Changes to a nanobody against a RidA family protein

The target is a RidA family protein from Pseudomonadota: MYTAQIPIDENGDVVAGGIEAQTRQTLDNLKHTLECANVGMDSVLQVMIYVTDRDYLKTVNQVYAEYFEAPYPNRAALVIAGLAREEMLVELVVYAAVP

The starting nanobody, numbered sequentially along its chain: QVQLVESGGGLVQAGGSLRLSCAVSGRFFSALTMGWFRQAPGKEREFVAGIGAIDGRTYVADSAKGRFTISRDNAKNSVYLQMDSLKPEDTALYYCAAVYFLDFEYISDKDEYDYWGQGTQVTVSS

Computed backbone of the complex, before any changes:
Amino acid sequence: MYTAQIPIDENGDVVAGGIEAQTRQTLDNLKHTLECANVGMDSVLQVMIYVTDRDYLKTVNQVYAEYFEAPYPNRAALVIAGLAREEMLVELVVYAAVP
Amino acid sequence: QVQLVESGGGLVQAGGSLRLSCAVSGRFFSALTMGWFRQAPGKEREFVAGIGAIDGRTYVADSAKGRFTISRDNAKNSVYLQMDSLKPEDTALYYCAAVYFLDFEYISDKDEYDYWGQGTQVTVSS
Repeated sequence: MYTAQIPIDENGDVVAGGIEAQTRQTLDNLKHTLECANVGMDSVLQVMIYVTDRDYLKTVNQVYAEYFEAPYPNRAALVIAGLAREEMLVELVVYAAVP
Repeated sequence: QVQLVESGGGLVQAGGSLRLSCAVSGRFFSALTMGWFRQAPGKEREFVAGIGAIDGRTYVADSAKGRFTISRDNAKNSVYLQMDSLKPEDTALYYCAAVYFLDFEYISDKDEYDYWGQGTQVTVSS
């Protein structure tokens, strides 16, 4: 299962509150997507982290630590020029094992 | 919110050994990339050894390779630096440092680390 997760609320709006709020929303959206597939966060094998500013990575990593437990999935973090919507500061592309 | 306290420093003769400890308080210890740095008088702070969060891979600076070993104990929220075959040039203030999920290729870059201890002095006499 491959999924892209973005920092949108139930109305499809990018959440306010900067990188911390956007990261939490993105990870909550991931958790919800995995629940709909009848798996948990421990099914995640690979996470690609995209941010629009290198200074965001420290906050992303702190929030990320709250959603995963060891053994951690493989990951890579990239700083990019921009995301599909200008308000987005972070996006996760995730590979998870599903039945 | 992450606090680091180093211990185990002291005076030792050349050829001797010391084990430094870093006690880490705060949540999510297993998510921290950990490093040891040192600063001798008149010199810049330099990397000694590091250990990754994700795969526990270690990297030791060339000046300490074969003599120093870094390890971690997630049950005790602690990181260790075993220092063998000590030399007078190892004399320095030794710092424990931490950061969440630092990629291994940056493990020796002091500017990537967010949390720092106060340091423990190691003095190696000839």

All structures and outcomes here are predicted, and none rests on measurement.

Trial 1. The binder takes tryptophan in place of Ala31 (CDR1), which grazes target Ala65 and Tyr72, and methionine in place of Asp103 (CDR3), which has no steady contact. The changes seem to hurt predicted binding. No reliable pose emerges; tryptophan may be too bulky, though neither change is isolated.

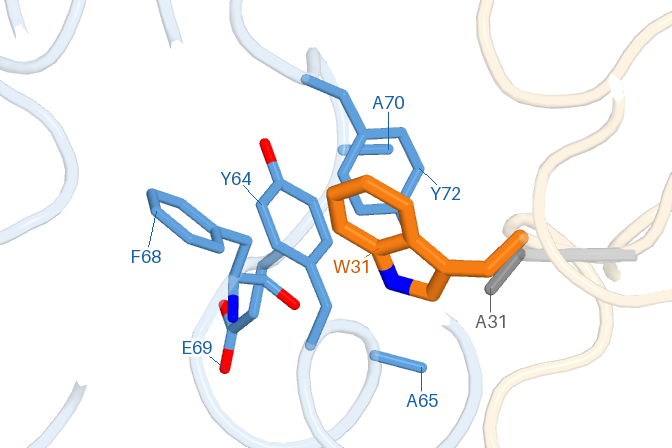
Tryptophan in place of Ala31, overlaid on the earlier pose near target Ala65 and Tyr72, with the old side chain gray, the new orange and target residues blue. Throughout, dashed lines are the polar contacts of just the one model drawn; the text follows the consensus of the predictions, so the two can differ.

Trial 2. The same binder positions receive valine in place of Ala31 and glutamate in place of Asp103. Here's what the pair does: it lowers predicted affinity. The pose is again uncertain. Position 31 may have little room even for valine, or position 103 may favor aspartate.

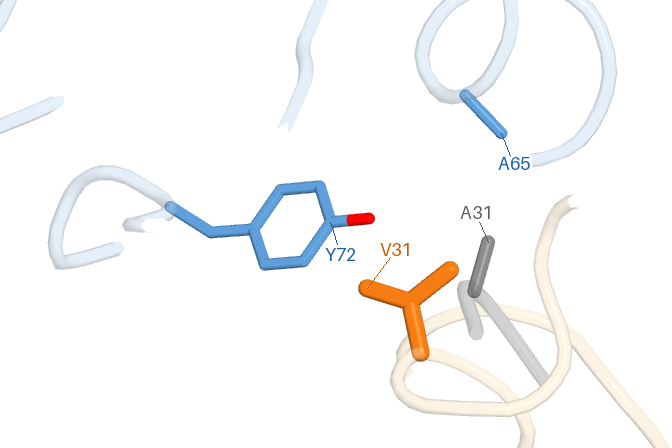
Valine in place of Ala31, with target Ala65 and Tyr72.

Trial 3. Tyrosine goes in place of binder Phe101 (CDR3), which packs against target Asn61, Tyr64, Ala65, Tyr72 and Arg75. In the model, the variant looks like a worse binder than the working design, still the starting sequence. It has no dependable pose, perhaps because this pocket cannot accommodate an added hydroxyl.

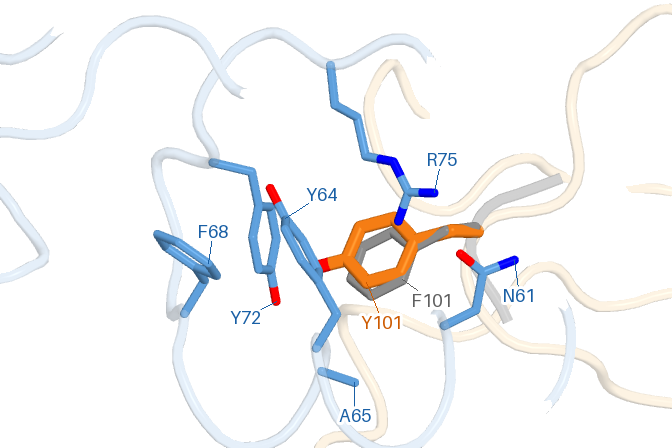
Tyrosine in place of Phe101, among target Asn61, Tyr64, Tyr72 and Arg75.

Trial 4. The binder takes glutamate in place of Val99 (CDR3), which makes no lasting contact. Should this change be made, recognition of the target is expected to improve. Glu99 lies against target Lys58, plausibly because it is longer and oppositely charged to the lysine. This becomes the working design.

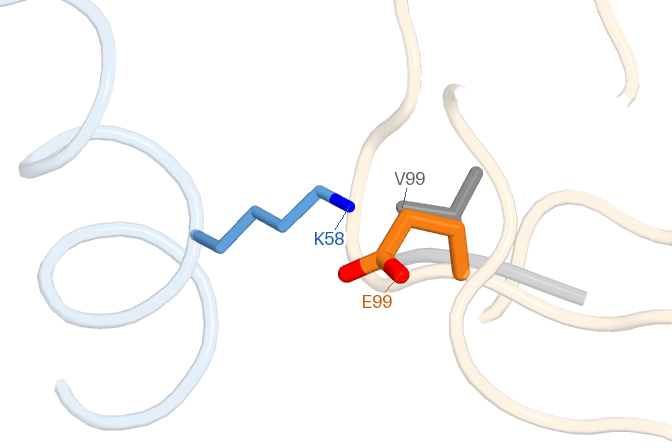
Glutamate in place of Val99, with target Lys58.

Trial 5. Leucine goes in place of binder Phe28, which packs on target Ala65 and Glu66, and in place of binder Tyr100, which lies against target Asn61, Gln62 and Ala65. In CDR2 come alanine in place of Gly52 and serine in place of Ala53, neither in steady contact. It would seem that these changes leave predicted affinity higher, and all are carried forward.

Leu100 keeps its position's backbone hydrogen bond to target Asn61 and packing on Gln62, while Leu28 only brushes the target. Binder Ala31 settles against target Tyr72, but Ser30, Glu99 and Tyr115 lose interactions with target Tyr72, Lys58 and Gln62, respectively. The contacts do not explain the gain.

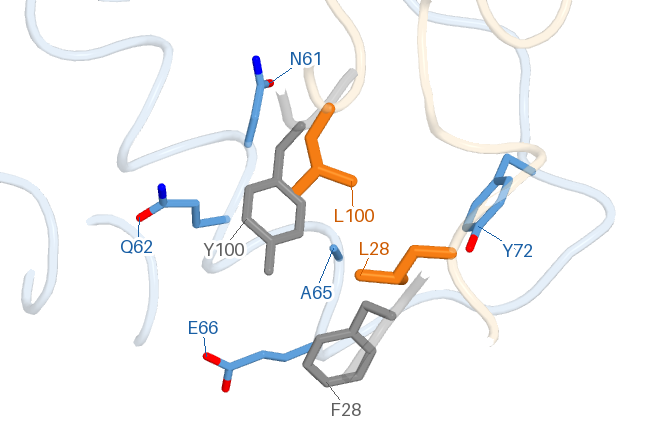
Leucines in place of Tyr100 and Phe28, with target Asn61, Gln62, Ala65 and Glu66.

Trial 6. The binder takes isoleucine in place of the lightly touching Leu28, threonine in place of Leu100 beside target Gln62, tyrosine in place of Phe101 in its pocket, and asparagine in place of Asp114, which salt-bridges target Lys58. The changes seem to hurt predicted binding badly. No reliable pose remains. Tyr101 is a suspect from trial 3, and the lost charge may add to the cost.

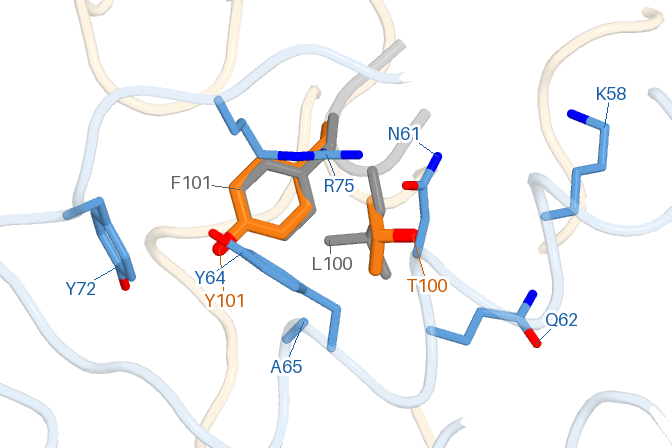
Tyrosine in place of Phe101 and threonine in place of Leu100, with target Asn61, Gln62 and Tyr72.

Trial 7. Glycine goes in place of binder Leu100, which bonds to target Asn61 through its backbone and packs on Gln62. Here's what glycine does: it sharply lowers predicted affinity. The pose becomes uncertain. Losing the side chain probably removes packing and loosens the loop that presents Phe101.

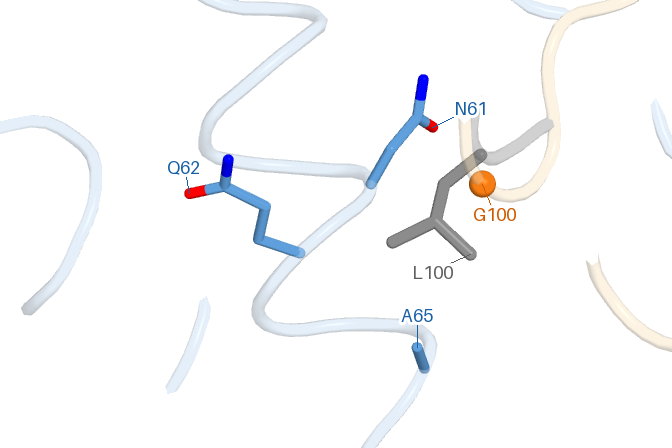
Glycine in place of Leu100, with target Asn61, Gln62 and Ala65.

Trial 8. The binder takes threonine in place of Leu28 and valine in place of Ser30, both grazing target Tyr72, glutamate in place of Leu100 beside target Gln62, and threonine in place of Asp111, which brushes target Lys58. The modelled variant looks like a far worse binder than the working design. Without a trustworthy pose, the cause is unclear.

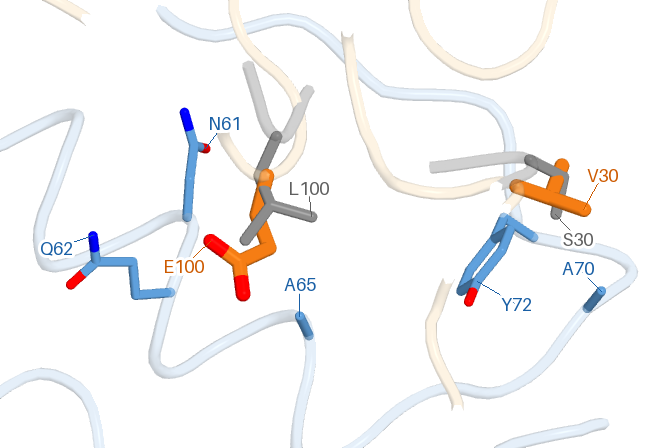
Glutamate in place of Leu100 and valine in place of Ser30, with target Gln62, Ala70 and Tyr72.

Trial 9. Glycine goes in place of binder Arg27 (CDR1), which lightly touches target Ala65, Phe68, Glu69 and Tyr72. Should this change be made, recognition is predicted to deteriorate. Gly27 has no steady contact, although binder Leu100 gains packing on target Ala65 and binder Asp103 a salt bridge to target Arg75. Arginine's reach, or its charge near target Glu69, may matter more than its light contact suggests.

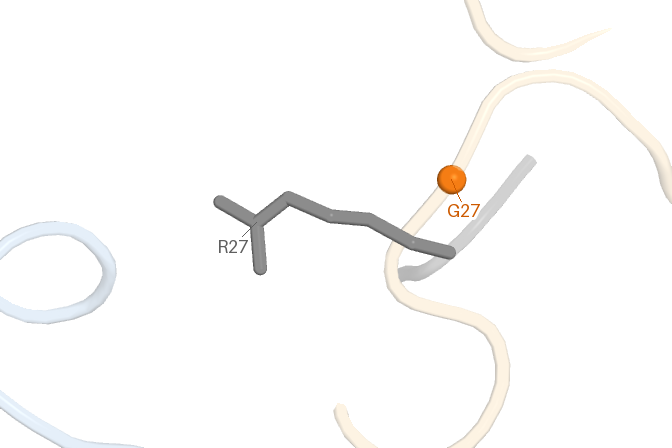
Glycine in place of Arg27, with the old binder overlaid on the new pose and no target residue near enough to draw.

Trial 10. CDR3 takes alanine in place of Leu100, beside target Gln62; asparagine in place of Asp103, which grazes target Ala77; and phenylalanine in place of Tyr106 and aspartate in place of Glu112, both contacting target Arg54. It would seem that these changes leave predicted affinity much lower. The Arg54 contacts survive and new hydrogen bonds appear, including one from Asn103 to the backbone of target Ala77. Ala100 keeps only its backbone bond, so lost packing is a plausible cause.

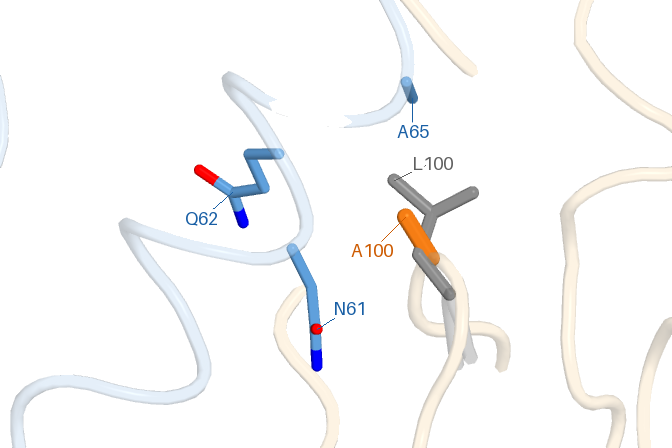
Alanine in place of Leu100, with target Asn61, Gln62 and Ala65.

Trial 11. The binder takes glycine in place of Leu28, which skims target Ala65 and Tyr72, and isoleucine in place of the pocket-filling Phe101. The changes seem to hurt predicted binding greatly. Gly28 loses touch. Ile101 takes over Leu100's backbone bond to target Asn61 and packs on Asn61 and Tyr72, but no longer on Tyr64, Ala65 or Arg75. Despite gains elsewhere, a branched chain probably replaces the flat ring poorly.

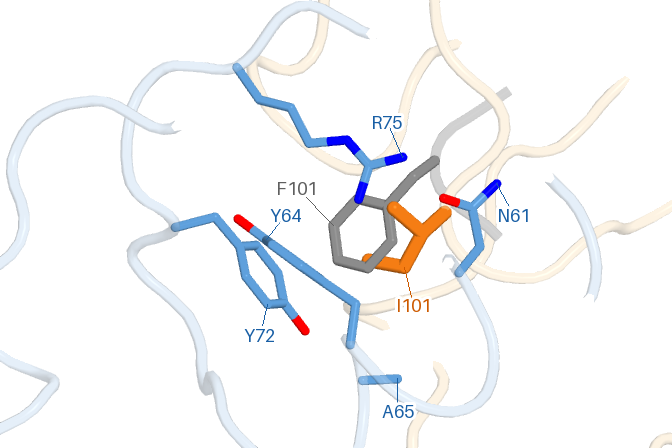
Isoleucine in place of Phe101, with target Asn61, Tyr64, Tyr72 and Arg75.

Trial 12. Glutamate goes in place of binder Leu100, beside target Asn61 and Gln62, this time alone. Here's what it does: it lowers computed affinity steeply. No dependable pose results. A charge probably suits this packing site poorly, which could also account for trial 8.

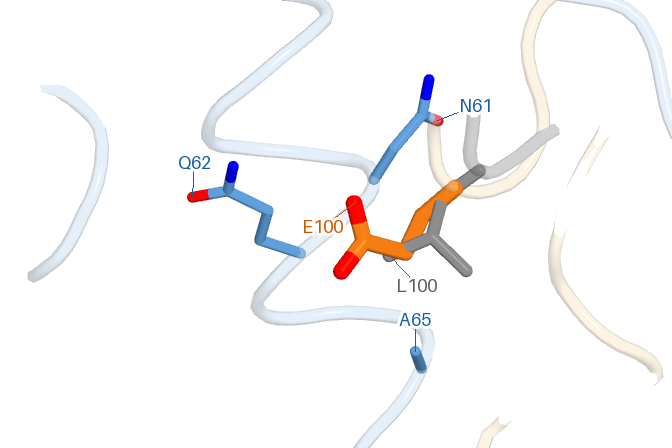
Glutamate in place of Leu100, with target Asn61, Gln62 and Ala65.

Trial 13. The binder takes threonine in place of Leu28 and tryptophan in place of Glu99, which graze target Tyr72 and Lys58, respectively. It also takes phenylalanine in place of Leu32 and glycine in place of Leu102, neither in steady contact. The variant looks, by prediction, like a worse binder than the working design. Contacts shift little, with Leu100 gaining packing on target Asn61. Losing the negative charge near Lys58 may contribute.

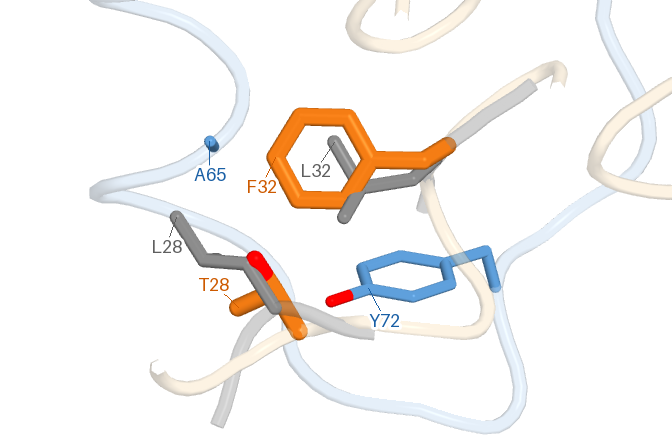
Threonine in place of Leu28 and phenylalanine in place of Leu32, with target Ala65 and Tyr72.

Trial 14. Serine goes in place of binder Tyr106 (CDR3), which rests against target Arg54. Should this change be made, predicted recognition will continue about unaltered. Ser106 loses the contact, and binder Glu112 loses its salt bridge to Arg54, suggesting that this patch contributes little. The working design keeps tyrosine.

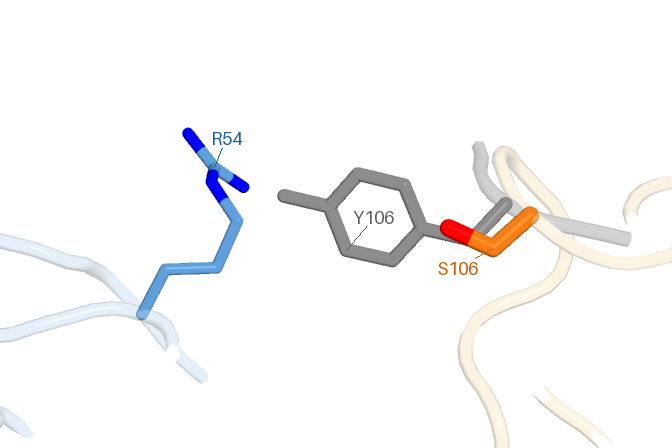
Serine in place of Tyr106, with target Arg54.

Trial 15. The binder takes leucine in place of Phe101, in the pocket by target Tyr64 and Tyr72, and asparagine in place of Asp114, the salt-bridge partner of target Lys58. It would seem that the pair leaves predicted affinity far lower. Leu101 keeps most of the packing and forms a backbone hydrogen bond with target Arg75, while Asn114 trades the salt bridge for a hydrogen bond. The missing ring, the missing charge or both may be responsible.

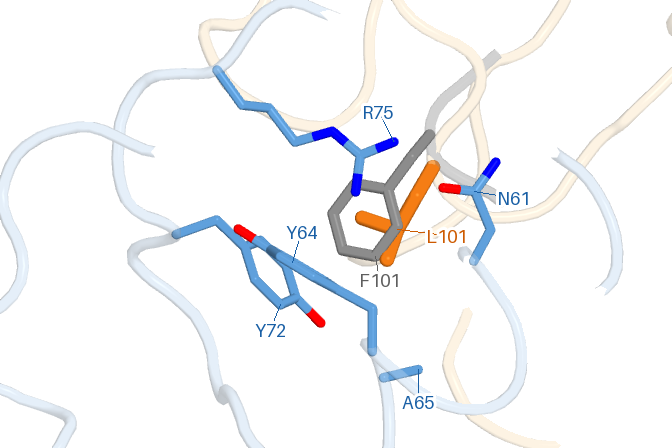
Leucine in place of Phe101, with target Tyr64, Tyr72 and Arg75.

Trial 16. Glutamine goes in place of binder Ser30, which brushes target Ala70 and Tyr72, and glycine in place of binder Leu102, which has no steady contact. The changes seem to help predicted binding, and both join the working design.

Gln30 packs on Ala70 and Tyr72. Binder Arg27 gains a hydrogen bond to the backbone of target Phe68, Glu99 a salt bridge to target Lys58, and Leu100 packing on target Asn61. Glutamine's reach may seat CDR1 better, or glycine may let CDR3 settle; the two are not separated.

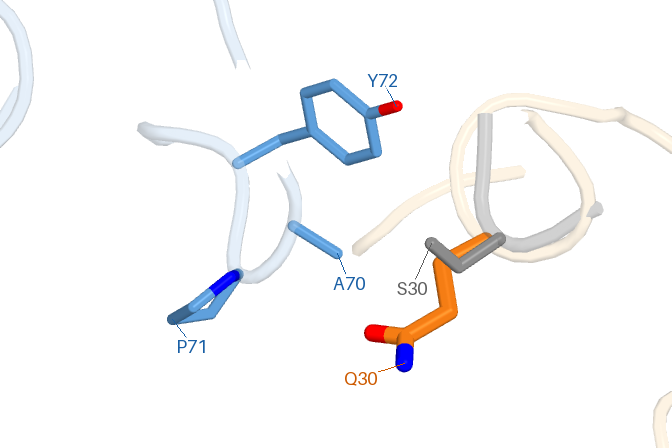
Glutamine in place of Ser30, with target Ala70, Pro71 and Tyr72.

Trial 17. The binder takes isoleucine in place of Arg27, which bonds to the target backbone; tryptophan in place of Ala31, against target Tyr72; alanine in place of Leu100, against target Asn61, Gln62 and Ala65; and arginine in place of Glu112, paired with target Arg54. Here's what the set does: it greatly lowers predicted affinity. No reliable pose is found. Crowding, lost contacts and repulsion from Arg54 could all contribute.

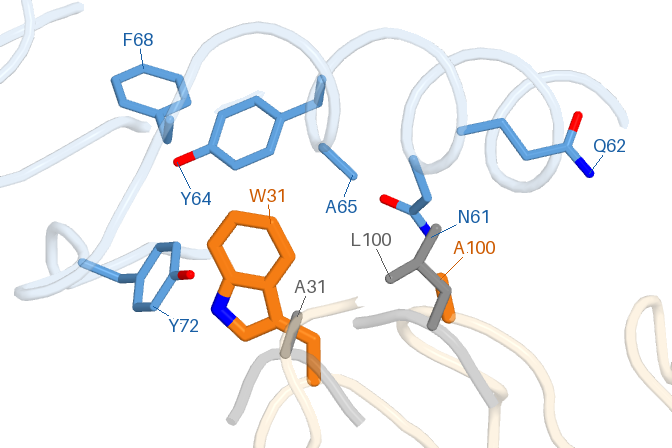
Tryptophan in place of Ala31 and alanine in place of Leu100, with target Gln62, Ala65 and Tyr72.

Trial 18. The binder takes leucine in place of Ala31, leucine in place of Ile54 and isoleucine in place of Phe101, all packed against target Tyr72, plus aspartate in place of Tyr106, which hydrogen-bonds to target Arg54. The modelled variant looks like a much worse binder than the working design. Its pose is uncertain, possibly because so much of the surface meeting Tyr72 is reshaped.

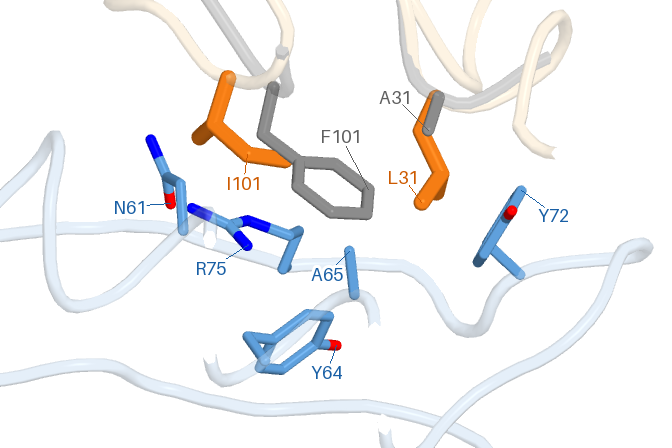
Isoleucine in place of Phe101 and leucine in place of Ala31, overlaid on the earlier pose with target Tyr64, Tyr72 and Arg75.

Trial 19. The binder takes threonine in place of the lightly touching Leu28; serine in place of Gln30, against target Ala70 and Tyr72; phenylalanine in place of Leu32, which lacks steady contact; and tyrosine in place of Glu99, paired with target Lys58. Should these changes be made, recognition is expected to deteriorate severely. No dependable pose remains. Giving up Gln30's packing and Glu99's charge is a plausible reason.

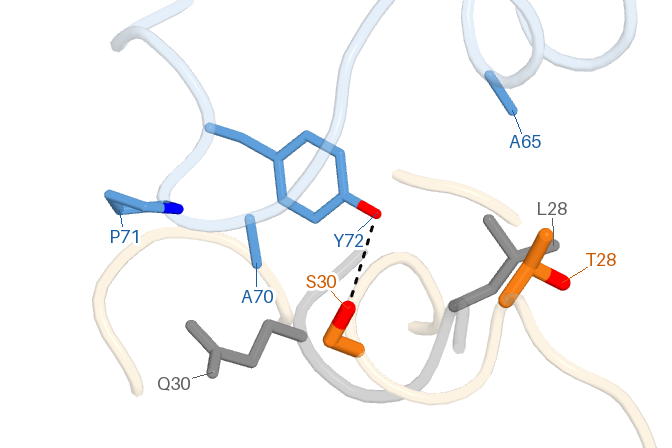
Serine in place of Gln30 and threonine in place of Leu28, with target Ala65, Ala70 and Tyr72.

The best design comes from trial 16 and carries the new residues Leu28, Gln30, Ala52, Ser53, Glu99, Leu100 and Gly102. It has a confidently modelled interface and is predicted to bind far better than the start: QVQLVESGGGLVQAGGSLRLSCAVSGRLFQALTMGWFRQAPGKEREFVAGIASIDGRTYVADSAKGRFTISRDNAKNSVYLQMDSLKPEDTALYYCAAELFGDFEYISDKDEYDYWGQGTQVTVSS

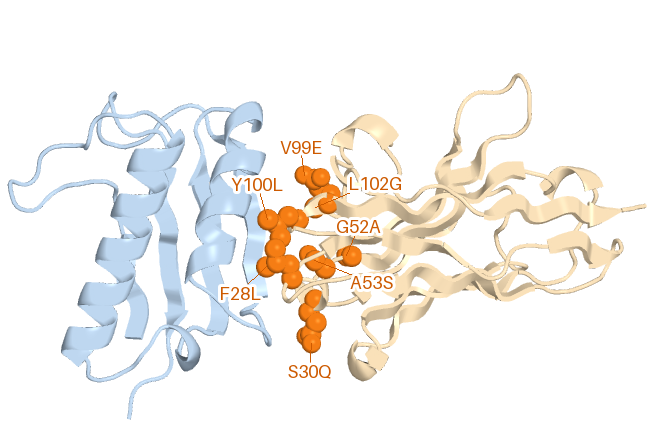
The final complex, with the target pale blue, the binder pale orange and side chains that differ from the start as orange spheres.

Against this target, the predictions favor an interface centered on CDR3. Binder position 101 does best with phenylalanine, filling the pocket of target Asn61, Tyr64, Ala65, Tyr72 and Arg75. Position 100 suits a sizeable, uncharged side chain such as leucine against the target helix at Asn61, Gln62 and Ala65. Acidic residues at binder positions 99 and 114 complement target Lys58.

Around target Tyr72 and its loop, the favored binder has a long-reaching Arg27 and Gln30, a small Ala31 and a hydrophobic Ile54, though only Arg27 is tested alone. The contacts of binder Tyr106 and Glu112 with target Arg54 appear more dispensable.

The predictions argue most directly against tyrosine at binder position 101, glycine or glutamate at 100, and glycine at 27. Larger residues at 31, aliphatic ones at 101 and loss of the acids at 99 or 114 also fare poorly, but always alongside other changes.